# A helical minibinder against a family 4 glycosyltransferase

The starting design is an 81-residue minibinder that rests two helices against a glycosyltransferase family 4 protein from Gammaproteobacteria. All structures and binding outcomes here come from computation, and none has been measured.

Target sequence: MKNKLVFLQPALPTYRVSFFESLIVKSNYDVEIYASPSDFLNVKTVQCKGLNLVGNFIKIGPFYWQVGLKVGDISEGDIIVISGNPRIINYMFLYLKCKLKKRKVIWWGQGWTAGSKGITSRIRRKLMLLADGIAVYTEKESKEISHRNIIGLNNGLDVKSIPTFDKKLEKKDEVIRLVFIGRLTEKANLNVLFKALSKVRVSYHLNIIGEGDIKNGLELLAEELDISSNITWHGKLFNNENISEITNLCDIFIYPGAVGLSLIHAFSLSLPALVHNDEDYHMPEFAAFKEDYNGVSFLRDNVESLSSVIESLDKNKLIQMSSNARNTVKESFNTEDMANRFCALIRKVNEENIN

Starting design: MKEEEIKELIKSVFEVIEKNPKKMTPEEIFKLYDLATDFDTTKDREILEELIEFLERLNKKYGSKSFKRAIKIAKKVEKKM

Predicted starting complex, target first:
């Protein structure tokens, strides 16, 4: 008869499934997950063991209500894990009710620095610090928050499901082969990359994996800048095997905009990363990036900086950084390590009760 | 019952809380939350009637346009059941 570990999630996207599967195996709890078919950010829920689908979100001013959410009785040995978004009314009321009943509650969310400022931010901080345990996205975030039971999960992917490649070094030329993977939107900031490529004097080739509304405009810009012959457009690919067939021939991942799990994905494909240096403009998973170890950076939005960095790329160093990138996500920023870290948090929370 | 009708009711209940945060006791706020949750999950007419009765008591105690609006919407939902 196992105690319950109950997760309140706005949605359960594909990349979280392997985390929950690992947690079911490792935690010695009956894992229950409540999620909507789609959240207020249009993140879709997929099937997962332990999933209880509820209704969609409705908006109430600046707040949200998750329709049809009824969590069963939470017993003394159970733990409830609340997605730490104060705008979700159900979650905050359940959080406070569980605290009043002296039940164990874990707050799972972004670290403090991502919140708003002023009195709203102070209230959110007080709510978060009231939890019996806090799970934040990265170890970097956890070091910025003072709490007796806090851990950084190092939010990541199922690296084992992404094909392992020995990078072939049979290419004996000096061509720098870059790959962009992502949606073709203004947020990707590909204009900066195209302008930078028009200025470089080294031989290069850019592979683009993705689709989006701005593709035609980008093709026109590439013609204007006289770089079209150095670009291959692969379209949208979902299968990591098909993606890896292309990326196995590439030296470095390039994404001019904000990265997050896209960085972890690139590292999983054994790609070092070329990204901008403005940490505040990246998602928390940027904590995995280490200059000159698994990637190189350019000044955000700076064409000349990006051009200079591309011209300075060294194939021997890129081969070394390819291995370092893969090791980064094998050691951390993967769903098995996330589950181990979550179990460590559970143990810390439960050790308080023994006394 | 239609999702839009549930949305209208839940919105009206939480507008009551939003517009009267210093007037209502914590016990009154949690009772509104519990009744809204129980109706949202069961669609039970008796729970809706209990919610209406509780809103009417709060309106008598505090008197506000938000309570009256919530009662009107809840009775509209009840008639459609």
């Amino acid at each position: 008869m196992k105690n319950k570990l109950v997760f309140l999630q706005p949605a359960l996207p594909t990349y979280r499934v392997s985390f929950f599967e690992s947690l079911i195996v490792k935690s010695n709890y009956d894992v229950e997950i409540y999620a909507s078919p789609s959240d207020f950010l249009n993140v879709k829920t997929v099937q997962c063991k332990g999933l209880n689908l509820v209704g969609n979100f409705i908006k109430i001013g600046p707040f949200y209500w998750q329709v049809g959410l009824k969590v069963g009785d939470i017993s003394e040995g159970d733990i409830i894990v609340i997605s730490g978004n104060p705008r979700i009314i159900n979650y905050m009321f359940l959080y406070l009710k569980c605290k009043l009943k002296k039940r164990k509650v874990i707050w799972w969310g972004q670290g403090w620095t991502a919140g708003s400022k002023g009195i709203t931010s102070r209230i959110r901080r007080k709510l978060m610090l009231l939890a019996d345990g806090i799970a934040v996205y990265t170890e970097k975030e956890s070091k910025e928050i003072s709490h007796r039971n806090i851990i950084g999960l190092n939010n990541g992917l199922d690296v084992k499901s992404i094909p392992t490649f020995d990078k072939k070094l049979e290419k004996k030329d000096e061509v720098i082969r870059l790959v962009f993977i992502g949606r073709l939107t203004e947020k990707a900031n590909l204009n900066v990359l195209f302008k930078a490529l028009s200025k470089v004097r080294v031989s290069y080739h850019l592979n683009i994996i993705g689709e989006g509304d701005i593709k035609n405009g980008l093709e026109l810009l590439a013609e204007e800048l006289d770089i079209s012959s150095n670009i291959t457009w692969h379209g949208k690919l979902f299968n990591n095997e098909n993606i890896s067939e292309i990326t196995n021939l590439c030296d470095i991942f390039i994404y001019p905009g904000a990265v997050g799990l896209s960085l972890i994905h690139a590292f999983s494909l054994s790609l070092p990363a070329l990204v901008h240096n403005d940490e505040d403009y990246h998602m928390p998973e940027f904590a995995a990036f280490k200059e000159d170890y698994n990637g190189v950076s350019f000044l955000r939005d700076n064409v000349e900086s990006l051009s200079s960095v591309i011209e300075s790329l060294d194939k021997n160093k890129l081969i070394q950084m390819s291995s370092n990138a893969r090791n980064t996500v094998k050691e951390s920023f993967n769903t098995e390590d996330m589950a181990n870290r979550f179990c460590a948090l559970i143990r810390k929370v439960n050790e308080e009760n023994i006394n | 019952m239609k999702e839009e009708e549930i949305k209208e009711l839940i919105k009206s209940v939480f507008e009551v809380i939003e517009k009267n945060p210093k007037k209502m006791t914590p016990e009154e706020i949690f009772k509104l939350y519990d009744l809204a949750t129980d109706f949202d999950t069961t669609k039970d007419r008796e729970i809706l009637e209990e919610l209406i009765e509780f809103l009417e008591r709060l309106n008598k105690k505090y008197g506000s346009k938000s309570f009256k609006r919530a009662i009107k919407i809840a009775k509209k939902v009840e008639k459609k059941m």

Binder helix 1 lays K7, I10, K11 and F14 over a target surface that includes strand residues I58, I60 and W65. From helix 2, binder I29, F30 and Y33 gather around F93 on a target helix. Binder D34 and D38 form salt bridges with target K97 and K70, while binder D40 and T41 meet the stretch running from target W65 into the loop at G68 and K70.

Each trial mutates the working design, the best one so far, and is compared with it.

## Helix 2, between the target's loop and helix

What does T41->L do near the target's loop?

Result: Computed binding goes down sharply. Binder T41 sits against target G68 and K70, whereas the leucine variant cannot be placed on the target with confidence. A small, partly polar side chain may suit this spot better than a longer hydrophobic one. T41 stays.

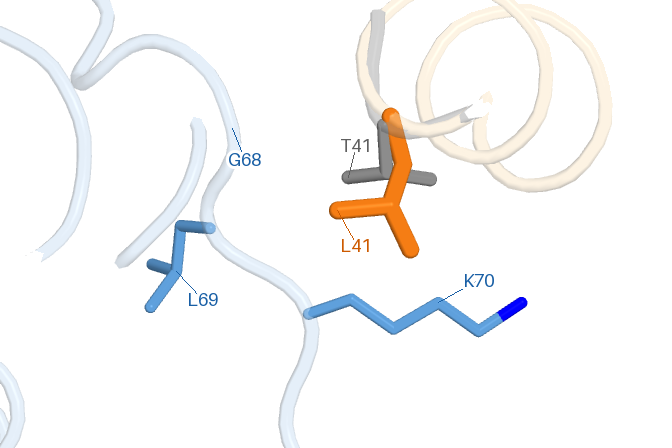
Binder T41->L beside target G68, L69 and K70, with the old side chain in gray, the new one in orange and target residues in blue. Throughout, dashed lines are the polar contacts of just the one model drawn; a bond that most other predictions lack is treated as absent in the text.

How does T37->Y fare, one turn earlier in the helix?

Result: The variant is a better predicted binder and becomes the working design. Binder T37 only grazes target W65, L69 and K70. Tyrosine lies against W65, L69, F93 and L94 and hydrogen-bonds to the L69 backbone. Its neighbours adjust: binder Y33 trades target W65 for I89, and target F93 gains binder D34 while losing F14 and I29. The ring probably fills hydrophobic space that threonine leaves open, while the hydroxyl can reach a polar partner.

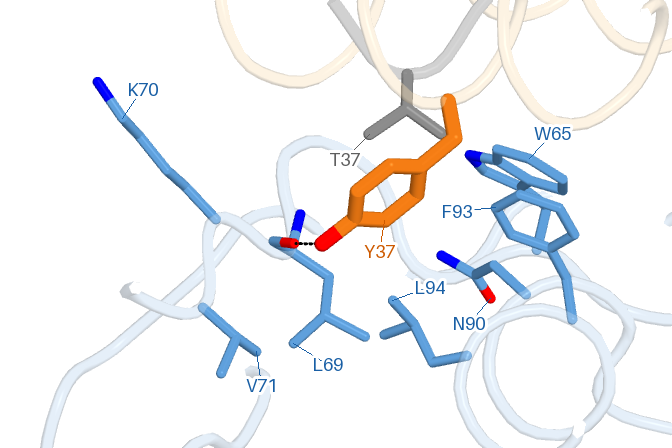
Binder T37->Y among target W65, L69, K70, V71, N90, F93 and L94.

What follows from Y33->F, which removes a nearby hydroxyl?

Result: This is a predicted gain, and it is carried forward. Binder Y33 touches target I89 and F93; phenylalanine keeps both and also reaches W65. A plain ring plausibly settles more easily among these nonpolar side chains, since burying a hydroxyl is costly without a hydrogen bond to compensate.

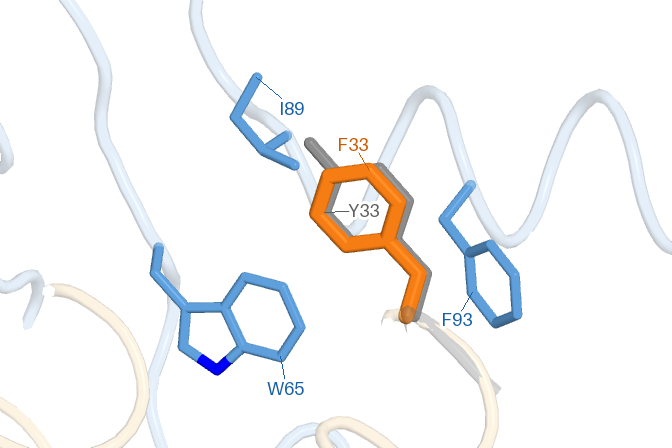
Binder Y33->F with target W65, I89 and F93.

## Both helices along the target's strands and loop

What happens with E3->A/I6->M/F14->N/A36->R?

Result: The combination is a large predicted loss and is set aside. No reliable bound arrangement emerges. In the working design, binder E3 hydrogen-bonds to the backbone of target N56, F14 covers target I60 and F63, and I6 and A36 brush target V67 and W65, respectively. Polar asparagine on a hydrophobic patch is one possible cause, and a bulky arginine near W65 is another, but the trial cannot separate the mutations.

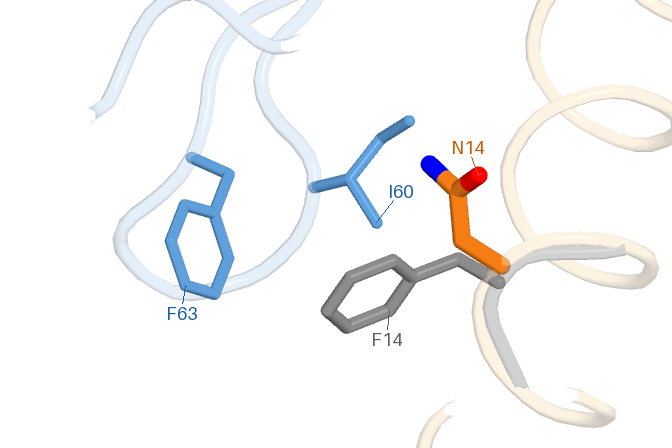
Binder F14->N near target I60 and F63, with the variant laid onto the earlier design's pose.

How does T41->L behave now that the binder carries F33 and Y37?

Result: It again makes a much poorer predicted binder. Binder T41 now touches target L69 and K70. Leucine keeps only K70, and binder Y37 loses its contact with target L94. The larger side chain may push this part of the helix out of position, so threonine remains.

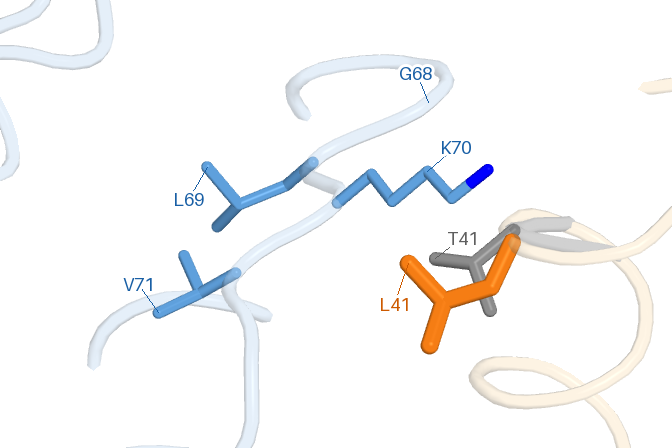
Binder T41->L against target G68, L69, K70 and V71.

What is the effect of E3->Q/I6->V/I10->V/Y37->S?

Result: Computed binding falls steeply, and the set is dropped. Binder Y37 touches target W65, N90, F93 and L94 and bonds to the L69 backbone, but serine retains only W65. On helix 1, Q3 exchanges the hydrogen bond to target N56 for contact with I58 and V67, V6 has no lasting contact, and V10 shifts from target I58 to I60. Removing the tyrosine ring is a likely contributor, though it is not isolated here.

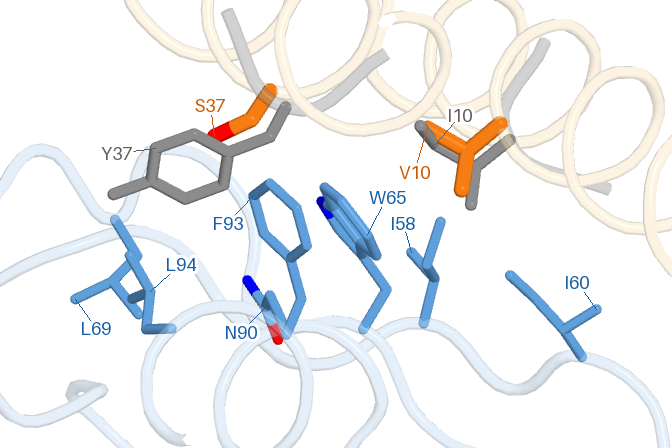
Binder Y37->S and I10->V with target I58, I60, W65, L69, N90, F93 and L94.

What does I10->V do alone?

Result: The mutation is predicted to be neutral, and the working design keeps isoleucine. Binder I10 rests on target I58 and W65, and valine rests on I60 and W65, while binder Y37 picks up side-by-side contact with target L69. Either branched hydrophobic residue seems to serve on this strand surface. The previous trial's loss therefore probably involves its other mutations.

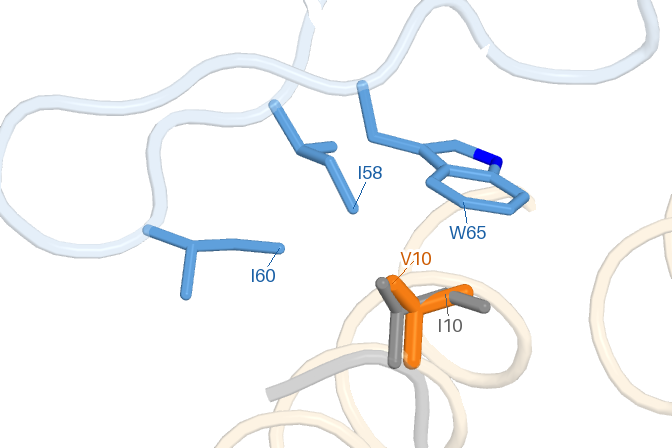
Binder I10->V over target I58, I60 and W65.

How does D40->V affect the place where the target's strand meets its loop?

Result: It is predicted to be strongly deleterious and is not kept. Binder D40 hydrogen-bonds to target W65 and to the backbone of G68, and it also leans on V67. With valine, the complex has no dependable modelled arrangement. Valine's side chain cannot form hydrogen bonds, which suggests that the aspartate helps fix the binder's position on an otherwise greasy surface.

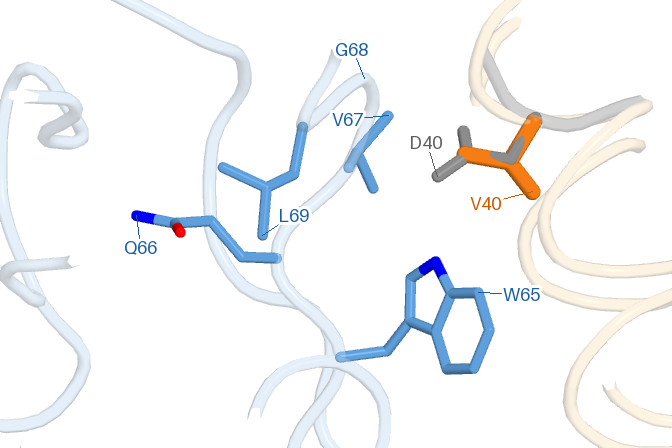
Binder D40->V near target W65, Q66, V67, G68 and L69, with the variant laid onto the earlier design's pose.

Where does E3->S/I6->E/I10->E/A36->L lead?

Result: It leads to a large predicted loss, leaving the working design unchanged. The variant's placement is too uncertain to read new contacts from. Glutamate replaces binder I10, which lies on target I58 and W65, and I6, which skims target V67. Charge beside these nonpolar groups could be costly, although changing binder E3 near target N56, or enlarging A36 near W65, may also matter.

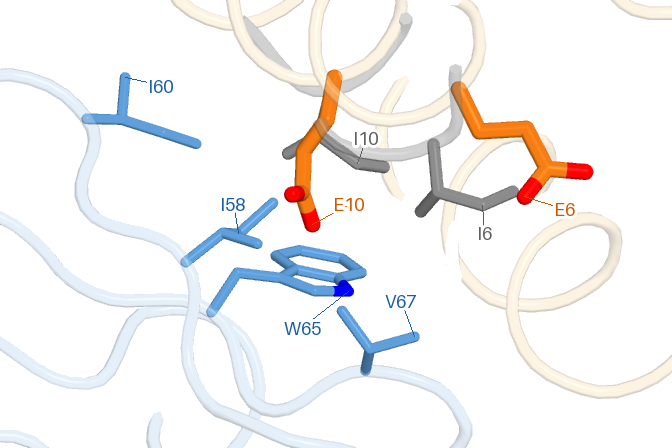
Binder I10->E and I6->E near target I58, I60, W65 and V67, with the variant laid onto the earlier design's pose.

What comes of K7->M/F14->T/D38->N/D40->A?

Result: The variant is a far poorer predicted binder and is discarded. It too lacks a trustworthy docking position. The mutations alter binder K7 on target I58, F14 on target I60 and F63, and D38, by now only faintly in contact with target K97. Alanine also removes the hydrogen-bonding side chain of binder D40. That fits the D40->V result, but no single mutation can be blamed.

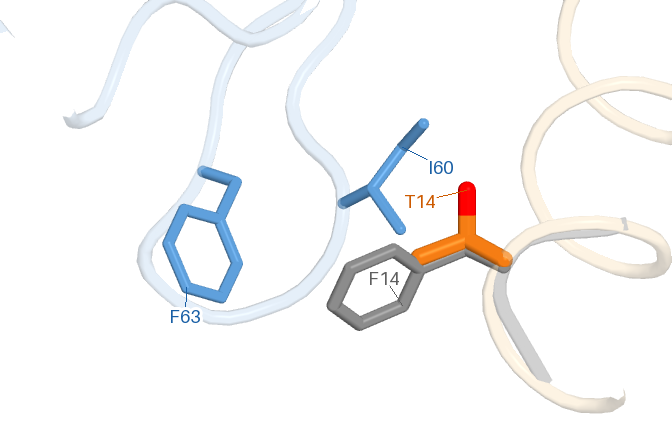
Binder F14->T near target I60 and F63, with the variant laid onto the earlier design's pose.

## Helix 2 against the target's helix

What happens when D34->N swaps an acid for an amide?

Result: Computed binding goes down, and aspartate stays. Binder D34 touches target F93 and forms a salt bridge with K97, whereas asparagine makes only a hydrogen bond to K97. Other contacts shift too: binder Y37 gains target K97 but loses its bond to the L69 backbone, F30 leaves target K97, and T41 leaves target K70. The charge pair appears to hold helix 2 in place better than a neutral bond does.

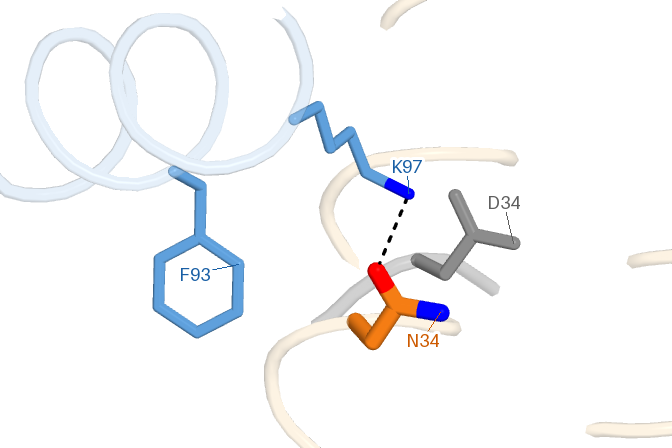
Binder D34->N with target F93 and K97.

How does Y37->I compare with the aromatic ring?

Result: The mutation brings a large predicted loss and is not adopted. Isoleucine still meets target W65, N90 and F93, but lacks the tyrosine's contact with L94 and its hydrogen bond to the L69 backbone. Binder F30 also loses target K97. Considered with threonine and serine at this position, this suggests that hydrophobicity alone is insufficient, and that the site favors a long ring with a polar tip.

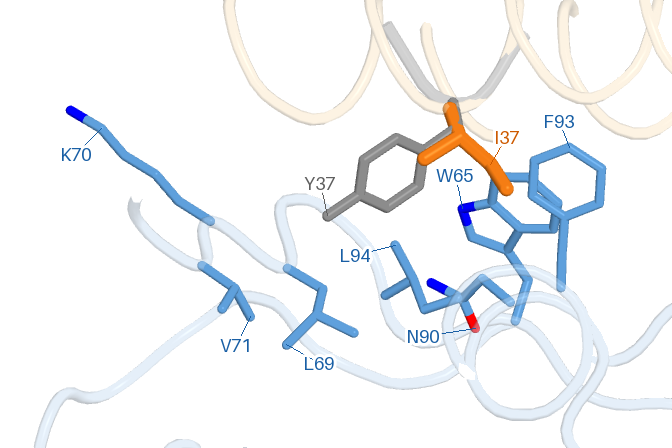
Binder Y37->I among target W65, L69, K70, V71, N90, F93 and L94.

What does F30->N do near the start of helix 2?

Result: It is predicted to be highly deleterious, so F30 remains. The binder's phenylalanine spreads across target F93, K97 and L100, while asparagine hardly reaches F93. Binder F33 also loses target W65. A short polar side chain probably leaves this largely nonpolar face of the target's helix poorly covered.

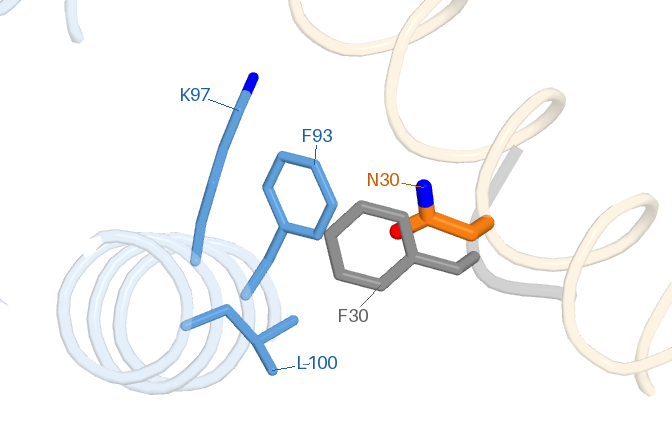
Binder F30->N facing target F93, K97 and L100.

## Helix 1 and the edges of the site

What is the effect of K7->W over the target's strands?

Result: Tryptophan gives a poorer predicted binder and is not retained. Binder K7 lies along target I58. Tryptophan touches both I58 and V67, while binder E3 loses its hydrogen bond to the backbone of target N56. The contacts do not clearly explain the loss, though a rigid ring may fit less readily than flexible lysine.

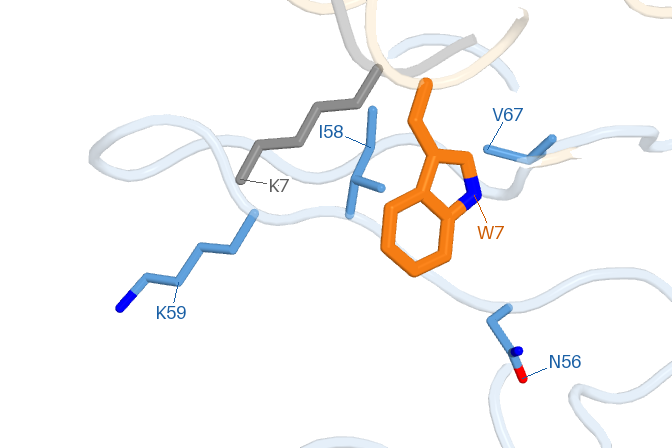
Binder K7->W with target N56, I58, K59 and V67.

How does E5->D/F14->V/E18->L/F30->M fare?

Result: Computed binding goes up, and all four mutations enter the working design. Binder F14 covers target I60 and F63, whereas V14 meets I60 and W65. Binder L18 takes over F63, where E18 has no steady target contact. M30 keeps target F93 but gives up K97 and L100, and position 5 makes no lasting contact with either residue.

Elsewhere, binder K7 gains target V67, Y37 gains contact with target L69 and a bond to the V71 backbone, and E3 loses its bond to target N56. Valine and leucine may share the hydrophobic patch effectively, with methionine preserving nonpolar cover on F93, but none can be credited alone.

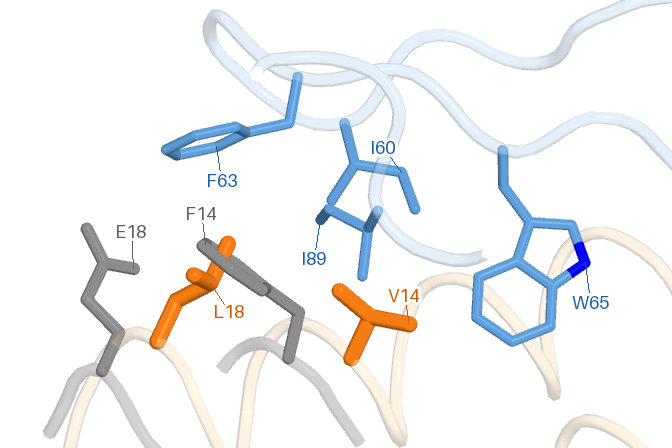
Binder F14->V and E18->L with target I60, F63, W65 and I89.

## The final design

The best design overall carries T37->Y/Y33->F/E5->D/F14->V/E18->L/F30->M. It is a far better predicted binder than the starting design, and its interface is modelled with confidence.

Final design: MKEEDIKELIKSVVEVILKNPKKMTPEEIMKLFDLAYDFDTTKDREILEELIEFLERLNKKYGSKSFKRAIKIAKKVEKKM

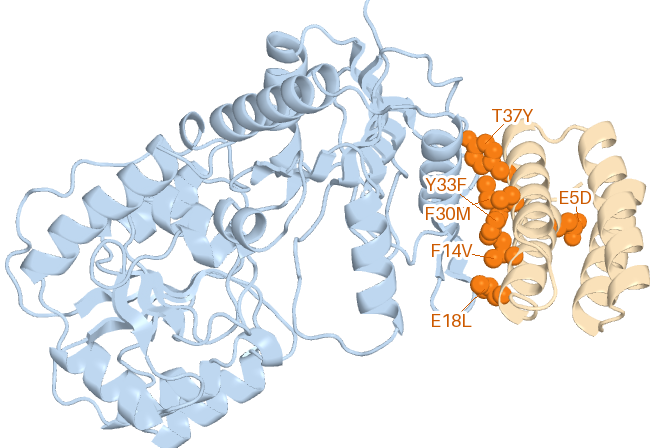
The whole final complex, with the target in pale blue, the binder in pale orange and side chains that differ from the start as orange spheres.

## What this target wants

The predictions favor hydrophobic cover around target W65 and F93, held in position by polar bonds. On binder helix 2, they favor tyrosine at 37, reaching the backbone of target L69 and V71, and phenylalanine at 33. They also favor aspartate at 40 for target W65 and G68, aspartate at 34 for target K97, and a nonpolar side chain at 30 against target F93.

On helix 1, isoleucine and valine are about equally suitable at 10. Valine at 14 with leucine at 18 covers target I60 and F63, although that pair is tested only within a larger set.

The predictions argue against leucine at binder position 41, tryptophan at 7, asparagine at 30 or 34, valine at 40 and shorter, nonaromatic residues at 37. Polar or charged residues at 10 and 14 also look unfavorable, on the weaker evidence of combined mutations.